# Fitting a nanobody to a bacterial ABM domain

The target is a bacterial ABM domain-containing protein. Its binding site spans a helical face, a neighboring strand and nearby loops.

Target sequence: MSIWVILKSQVKSEKYDDLMGFLEKNLPRVRSFPGCFGVSVQRSSDDRTMLFQERWLSRSHHESYLESISQNGVMEALAGFLEKPPEILYLEDVDI

Starting nanobody: EVQLVESGGGLVQAGGSLRLSCVASGIIPMGPYSAWYRQPPGNERDWVATILYHAHNIADSVKGRFTVSRDNAKNTLYLQMNSLEPEDTATYYCWDHAFVIWGQGTLVTVSS

Modelled complex:
């Protein structure tokens, strides 16, 4: 059963535009990673909160992605735009 | 009950070094997503450093002076603090994604 993965991030002051440039280059990589069904990105009106809403085949597929980017420098580069590490939630649909 | 236990704090003169340790006290091991936070006297808890799998990230205020590491064999998280300044005085807490409750922390006092 596929799952939602939600990442909530706090963007450093004055780093929003740089982060957008970074994401433009890097989101295609996550969208093409095995088990990723899609990624959408939302922001708060003050550009300080950024939400990544992702659909994955399983939690382990997303964890494989995280491990992959922890080895190639992408995660460290992403962290440079953020005040602190993102919150990560793994969620299932509720059939109601 | 399972909790995180911090140790290695103490009184140190400015310019000195300390190494903090964090272990889980129960049967649940720490996972791949762990961090250090600190709470200066009278202030909110602030993020210091994170390990997520192979990635290490350090807060700008201590970059170049602090490093974070893990000994997988001992399931122990470390914070190495060098070139300590009075502004680093705080209670230091470890955090791990698998754990819900903060421990007691370990007090670091840096004197002028």
């Amino acid at each position: 059963m596929s799952i939602w993965v939600i990442l909530k991030s706090q963007v450093k002051s004055e780093k929003y535009d740089d982060l957008m440039g970074f994401l433009e280059k890097n989101l295609p990589r996550v969208r093409s990673f095995p088990g990723c069904f899609g990624v959408s990105v939302q922001r708060s009106s003050d550009d300080r909160t950024m939400l990544f809403q992702e659909r994955w085949l399983s939690r382990s597929h997303h964890e494989s992605y995280l491990e992959s980017i922890s080895q190639n420098g992408v995660m460290e580069a992403l962290a440079g735009f953020l005040e602190k590490p993102p919150e990560i939630l793994y969620l299932e649909d509720v059939d109601i | 009950e399972v909790q995180l236990v911090e140790s290695g704090g103490g009184l140190v003169q400015a310019g000195g070094s300390l190494r903090l340790s964090c272990v889980a006290s129960g049967i649940i091991p720490m996972g791949p997503y762990s961090a250090w936070y600190r709470q200066p006297p009278g202030n909110e808890r602030d993020w210091v450093a994170t390990i997520l799998y192979h990635a290490h990230n350090i807060a700008d205020s201590v970059k170049g002076r602090f490093t974070v590491s893990r000994d997988n064999a001992k399931n122990t998280l470390y914070l190495q603090m060098n070139s300590l300044e009075p502004e680093d005085t705080a209670t230091y807490y470890c955090w791990d994604h698998a754990f819900v409750i903060w421990g007691q922390g370990t007090l670091v006092t840096v004197s002028s």

Numbering runs sequentially along each chain, without an antibody numbering scheme. Structures and effects on binding all come from computer predictions, and none has been measured.

Initially, the nanobody's CDR2 loop lies against the target's helices, while Tyr33 in CDR1 and Trp47 in the framework meet the stretch around target Pro85. Each mutant carries one swap in the nanobody and is compared with the template, the best design so far.

## CDR3 and CDR1

Problem: Binder Ala98, in CDR3, has no steady contact with the target. What does A98D do?

Solution: The swap is predicted to boost binding greatly, and this mutant becomes the template. Asp98 forms a salt bridge with target Arg59, so the gain probably comes from pairing opposite charges at a previously idle position.

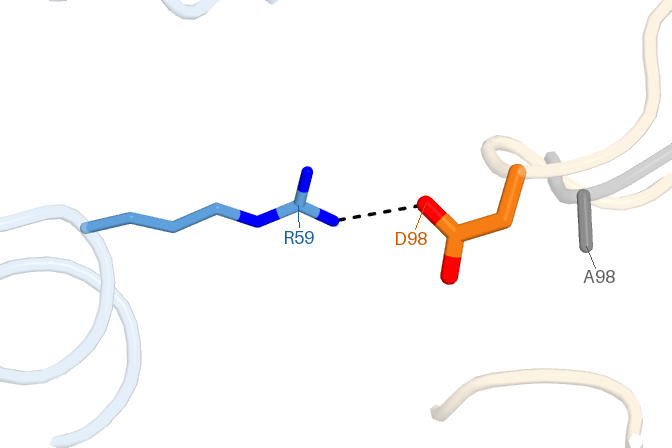
The A98D swap beside target Arg59, with the old side chain gray, the new one orange and target residues blue. Each close-up shows one of several predicted models, with close polar atoms joined by dashes; some don't hold up in repeat predictions, and the text doesn't count them.

Problem: Binder Tyr33 packs against target Pro85 and Ile88 and hydrogen-bonds to the backbone of Pro86. How does Y33L fare?

Solution: It ranks far worse, and the model cannot place the nanobody with confidence. Leucine's short, branched shape may fit this surface poorly, though there are no reliable contacts to confirm that.

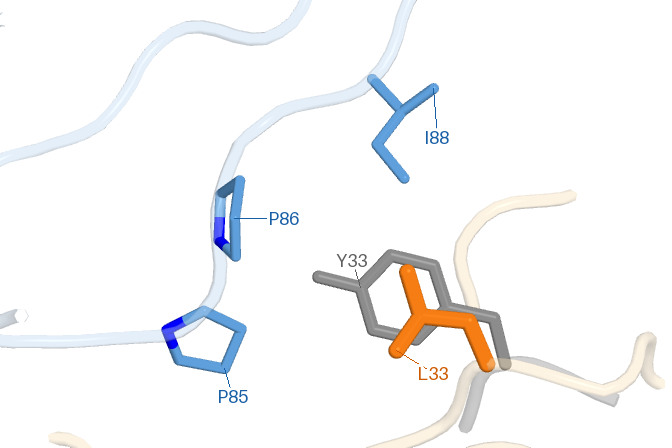
Y33L with target Pro85, Pro86 and Ile88.

Problem: Binder Asp98 pairs with target Arg59. What follows from D98F?

Solution: The mutant is predicted to bind far more weakly, and its pose is uncertain. A bulky, uncharged ring cannot form the salt bridge, which likely explains much of the loss.

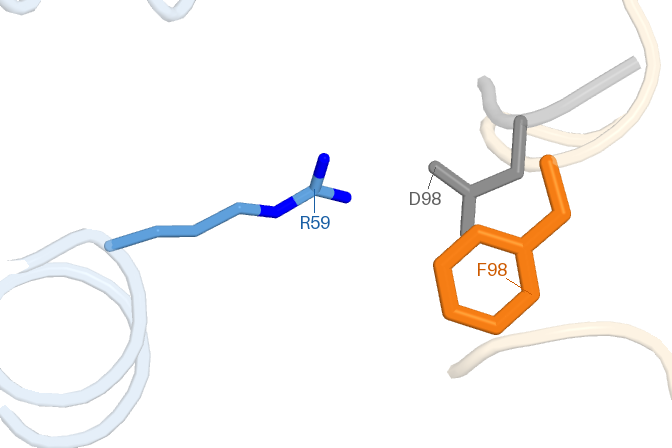
D98F near target Arg59, with the mutant overlaid on the template's pose.

## CDR2 and the helical face

Problem: Binder Tyr53 rests on target Leu66 and Glu67. What is the effect of Y53L?

Solution: It is predicted to destabilize the complex severely. Leu53 still touches both residues and adds target Ser70, so the list of contacts does not explain the drop. A flat ring may cover this helix better than a branched chain.

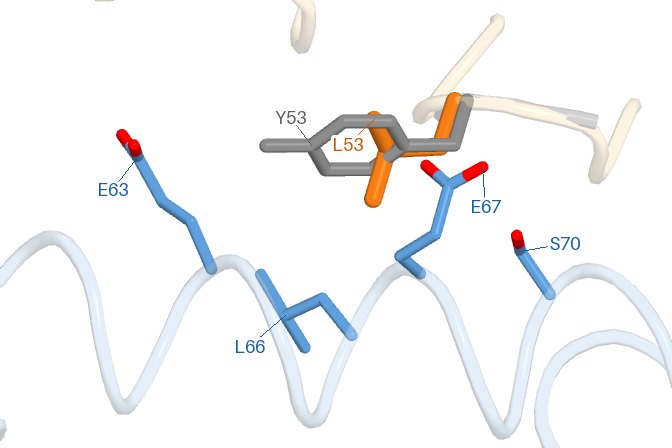
Y53L with target Glu63, Leu66, Glu67 and Ser70.

Problem: Binder Leu52 sits against target Met75. How does L52Y compare?

Solution: This mutant ranks far below the template and has no dependable binding pose. One possibility is that tyrosine's polar hydroxyl is poorly accommodated in this greasy spot.

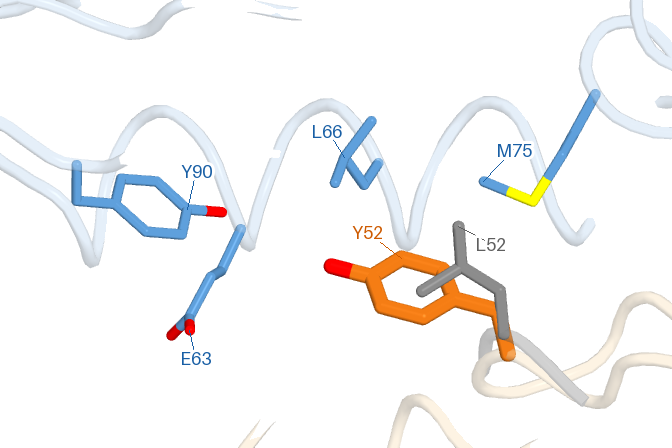
L52Y with target Glu63, Leu66, Met75 and Tyr90.

Problem: Binder Tyr53 lies on target Leu66 and Glu67. What happens when Y53F removes its hydroxyl?

Solution: The mutant is predicted to bind more tightly and becomes the template. Phe53 keeps both contacts and also packs on target Glu63. The ring seems to be the useful part, and it may settle better without the hydroxyl.

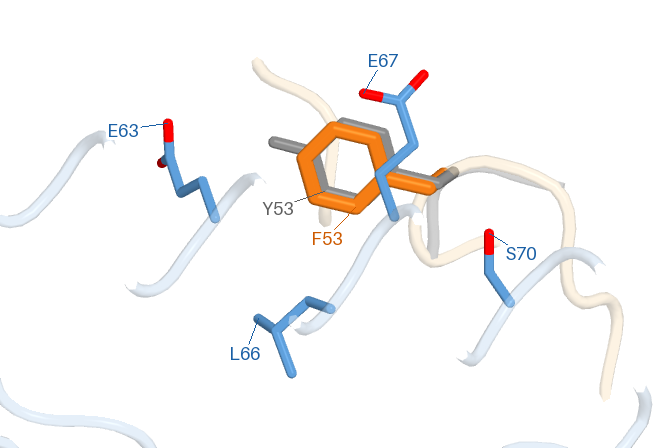
Y53F with target Glu63, Leu66, Glu67 and Ser70.

Problem: In this template, binder Leu52 touches target Leu66 and Met75. What does L52W change?

Solution: The swap is predicted to diminish binding. Trp52 keeps both partners and extends to target Pro86 and Ile88. Fitting in the large ring may cost more than the added contact returns, but the contacts alone do not show why.

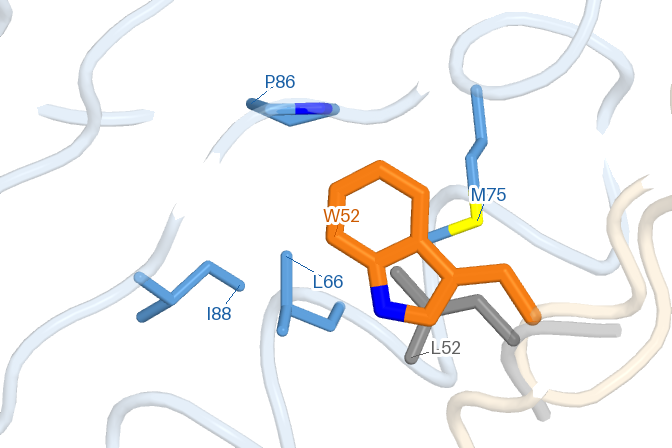
L52W with target Leu66, Met75, Pro86 and Ile88.

## Around Arg59, Ala79 and the strand

Problem: Binder Asp98 makes its salt bridge to target Arg59. What if D98K reverses the charge?

Solution: Predicted binding is greatly diminished, and no trustworthy pose emerges. Lysine gives up the salt bridge and would bring a positive charge toward the arginine, which probably repels it.

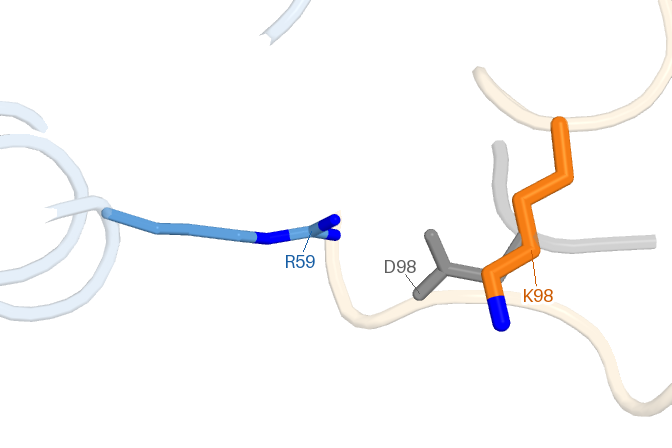
D98K near target Arg59.

Problem: Binder Asn57, in CDR2, touches target Ala79. Where does N57L rank?

Solution: It ranks better and is carried forward as the template. Leu57 holds on to Ala79 and reaches target Glu76 and Pro85. A nonpolar side chain probably suits the alanine, the proline ring and the glutamate's carbon stem better than an amide does.

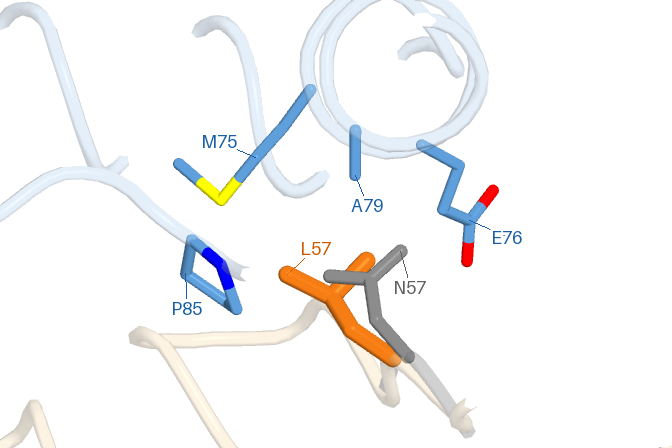
N57L with target Met75, Glu76, Ala79 and Pro85.

Problem: Binder His97, in CDR3, hydrogen-bonds to the backbone of target Ile88 and packs on Tyr90. What comes of H97F?

Solution: The ranking is about the same, so the template stays. Phe97 lacks the hydrogen bond but packs on target Arg59, Ile88 and Tyr90, while binder Tyr33 loses contact with Pro85. These gains and losses may cancel.

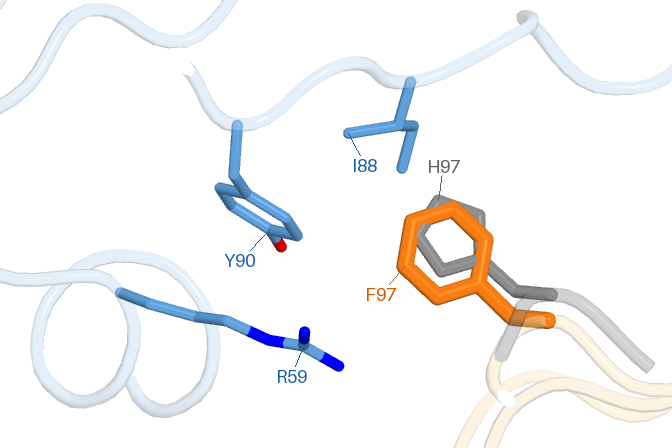
H97F with target Arg59, Ile88 and Tyr90.

Problem: Starting again from binder His97, with its bond to target Ile88 and packing on Tyr90, how does H97Y do?

Solution: Predicted binding hardly changes, and His97 is retained. Tyr97 packs like phenylalanine and also bonds to the Ile88 backbone, while binder Tyr33 again leaves Pro85. The position appears to accept different rings, with or without that bond.

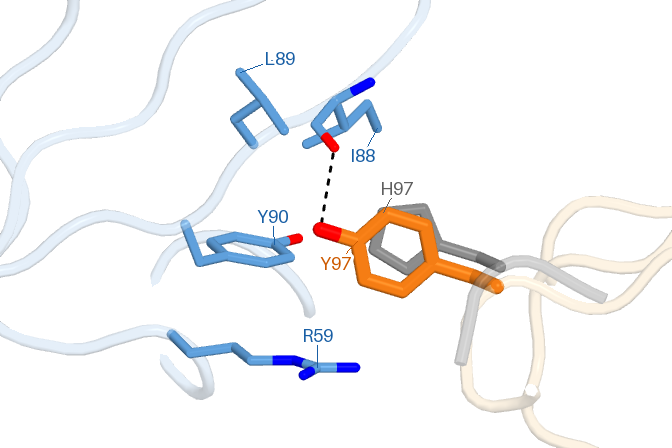
H97Y with target Arg59, Ile88, Leu89 and Tyr90.

## From the helices to the proline loop

Problem: Binder Phe53 covers target Glu63, Leu66 and Glu67. What does F53H do?

Solution: It ranks level with the template, which is kept. His53 touches the same residues despite being smaller and more polar, supporting the idea that flat shape matters more here than greasiness.

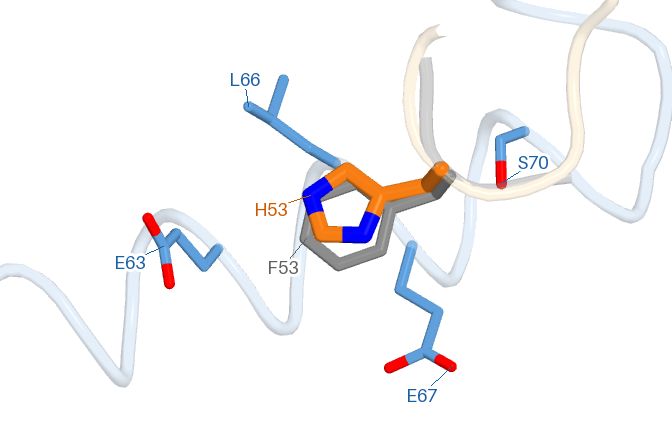
F53H with target Glu63, Leu66, Glu67 and Ser70.

Problem: Binder Thr50, in CDR2, packs against target Pro85. What is the result of T50M?

Solution: The swap is predicted to destabilize the complex. Met50 still meets Pro85, but binder Tyr33 trades its Pro85 packing and Pro86 hydrogen bond for packing on target Leu66 and a bond to Tyr90. The longer chain seems to displace its neighbor.

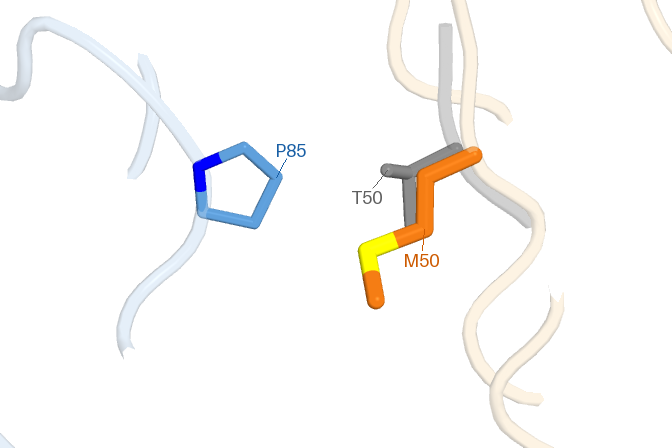
T50M beside target Pro85.

Problem: With binder Thr50 on target Pro85, how does T50I compare?

Solution: This mutant is predicted to bind more weakly. Ile50 touches Pro85 and binder Trp47 gains a hydrogen bond to the backbone of target Glu83, but binder Tyr33 and Leu57 both lose the proline. Even a little extra bulk may crowd the side chains sharing it.

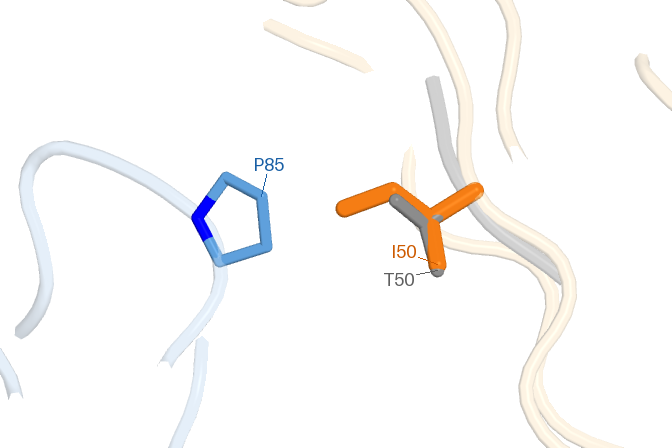
T50I beside target Pro85.

Problem: Binder Tyr33 lies on target Pro85 and Ile88 and bonds to the Pro86 backbone. What follows from Y33M?

Solution: The ranking is essentially unchanged, and Tyr33 stays. Met33 only grazes those residues, so the ring and its hydrogen bond appear dispensable in this template. Flexible methionine may fit where leucine does not, although leucine was tried in an earlier template.

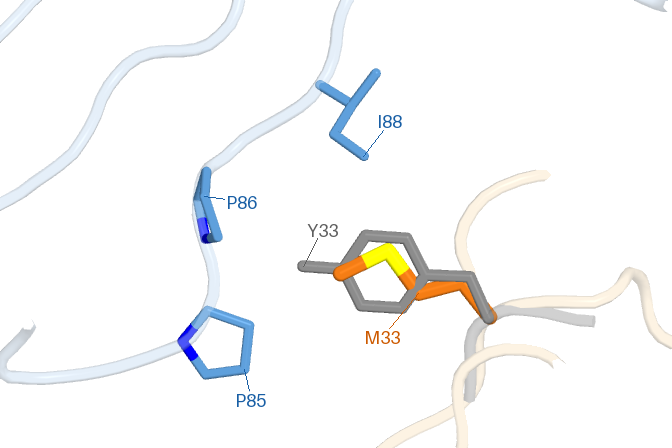
Y33M with target Pro85, Pro86 and Ile88.

Problem: Binder Leu52 packs on target Met75. How does L52W fare now that the template carries Leu57?

Solution: This time it ranks about even, and Leu52 is kept. Trp52 touches target Leu66, Met75, Pro85, Pro86 and Ile88. The cost of a large ring may depend on its surroundings, but in neither template does the broader contact bring a predicted gain.

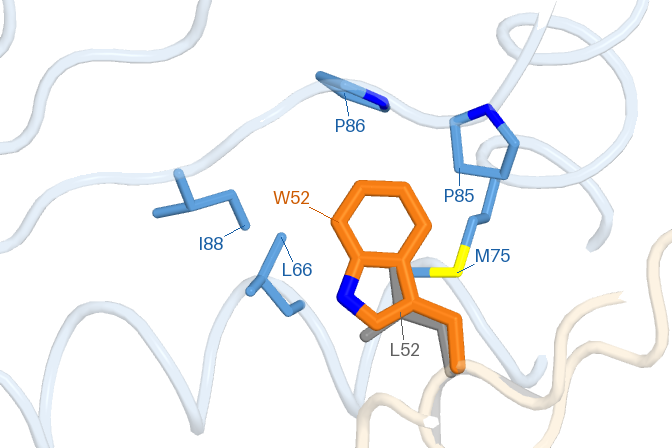
L52W with target Leu66, Met75, Pro85, Pro86 and Ile88.

Problem: Binder His54 packs on target Glu67, Ser70 and Gln71, hydrogen-bonds to Glu67 and Gln71, and makes a backbone hydrogen bond with Ser70. What does H54Y do?

Solution: Predicted binding stays about the same, and the template stands. Tyr54 preserves everything except the bond to Gln71, suggesting that this bond adds little or that the larger ring makes up for it.

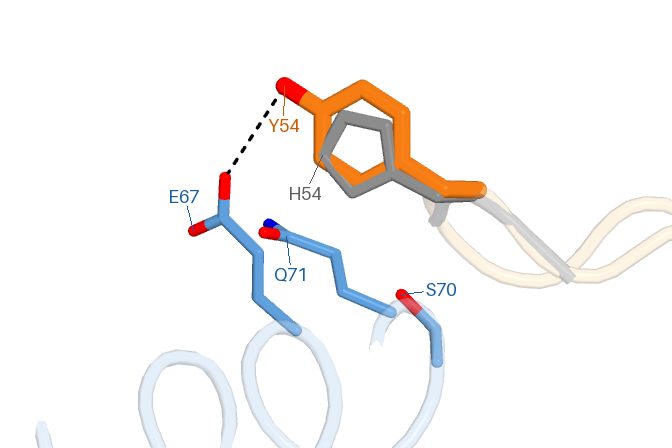
H54Y with target Glu67, Ser70 and Gln71.

## The whole interface

The best design is A98D+Y53F+N57L. It ranks far better than the starting nanobody, and its interface is predicted with confidence.

Final nanobody: EVQLVESGGGLVQAGGSLRLSCVASGIIPMGPYSAWYRQPPGNERDWVATILFHAHLIADSVKGRFTVSRDNAKNTLYLQMNSLEPEDTATYYCWDHDFVIWGQGTLVTVSS

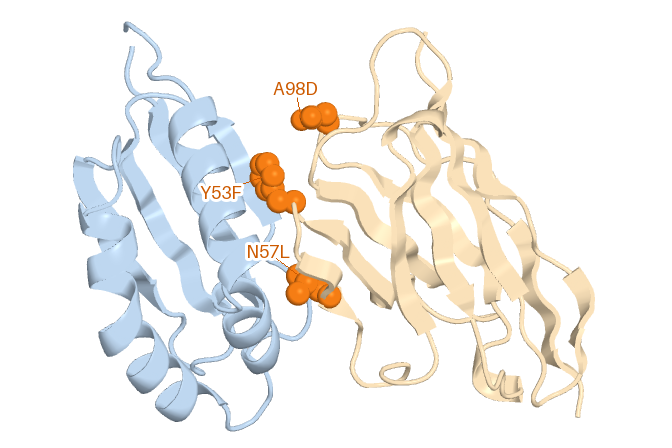
The final complex, with the target pale blue, the binder pale orange and the side chains that differ from the start as orange spheres.

The predictions favor an acid at binder position 98, facing target Arg59. Aspartate gives the largest gain, while phenylalanine and lysine are strongly disfavored. Position 53 calls for a flat ring over target Glu63, Leu66 and Glu67: phenylalanine or histidine is preferred, and leucine is best avoided. Position 57 favors nonpolar leucine against target Glu76, Ala79 and Pro85.

Elsewhere, the predictions discourage extra bulk. Binder position 50 favors small threonine over methionine or isoleucine beside target Pro85. Leucine suffices at 52 against target Met75, where tryptophan is at best neutral and tyrosine ranks far worse. Position 33 accepts tyrosine or methionine, while leucine fares badly.

Binder positions 54 and 97 tolerate the alternative rings tried, with no predicted advantage over histidine. Binder Trp47, Ala55 and Asp60 also contact the target, the last through a salt bridge to Lys12, but no swap tests their importance.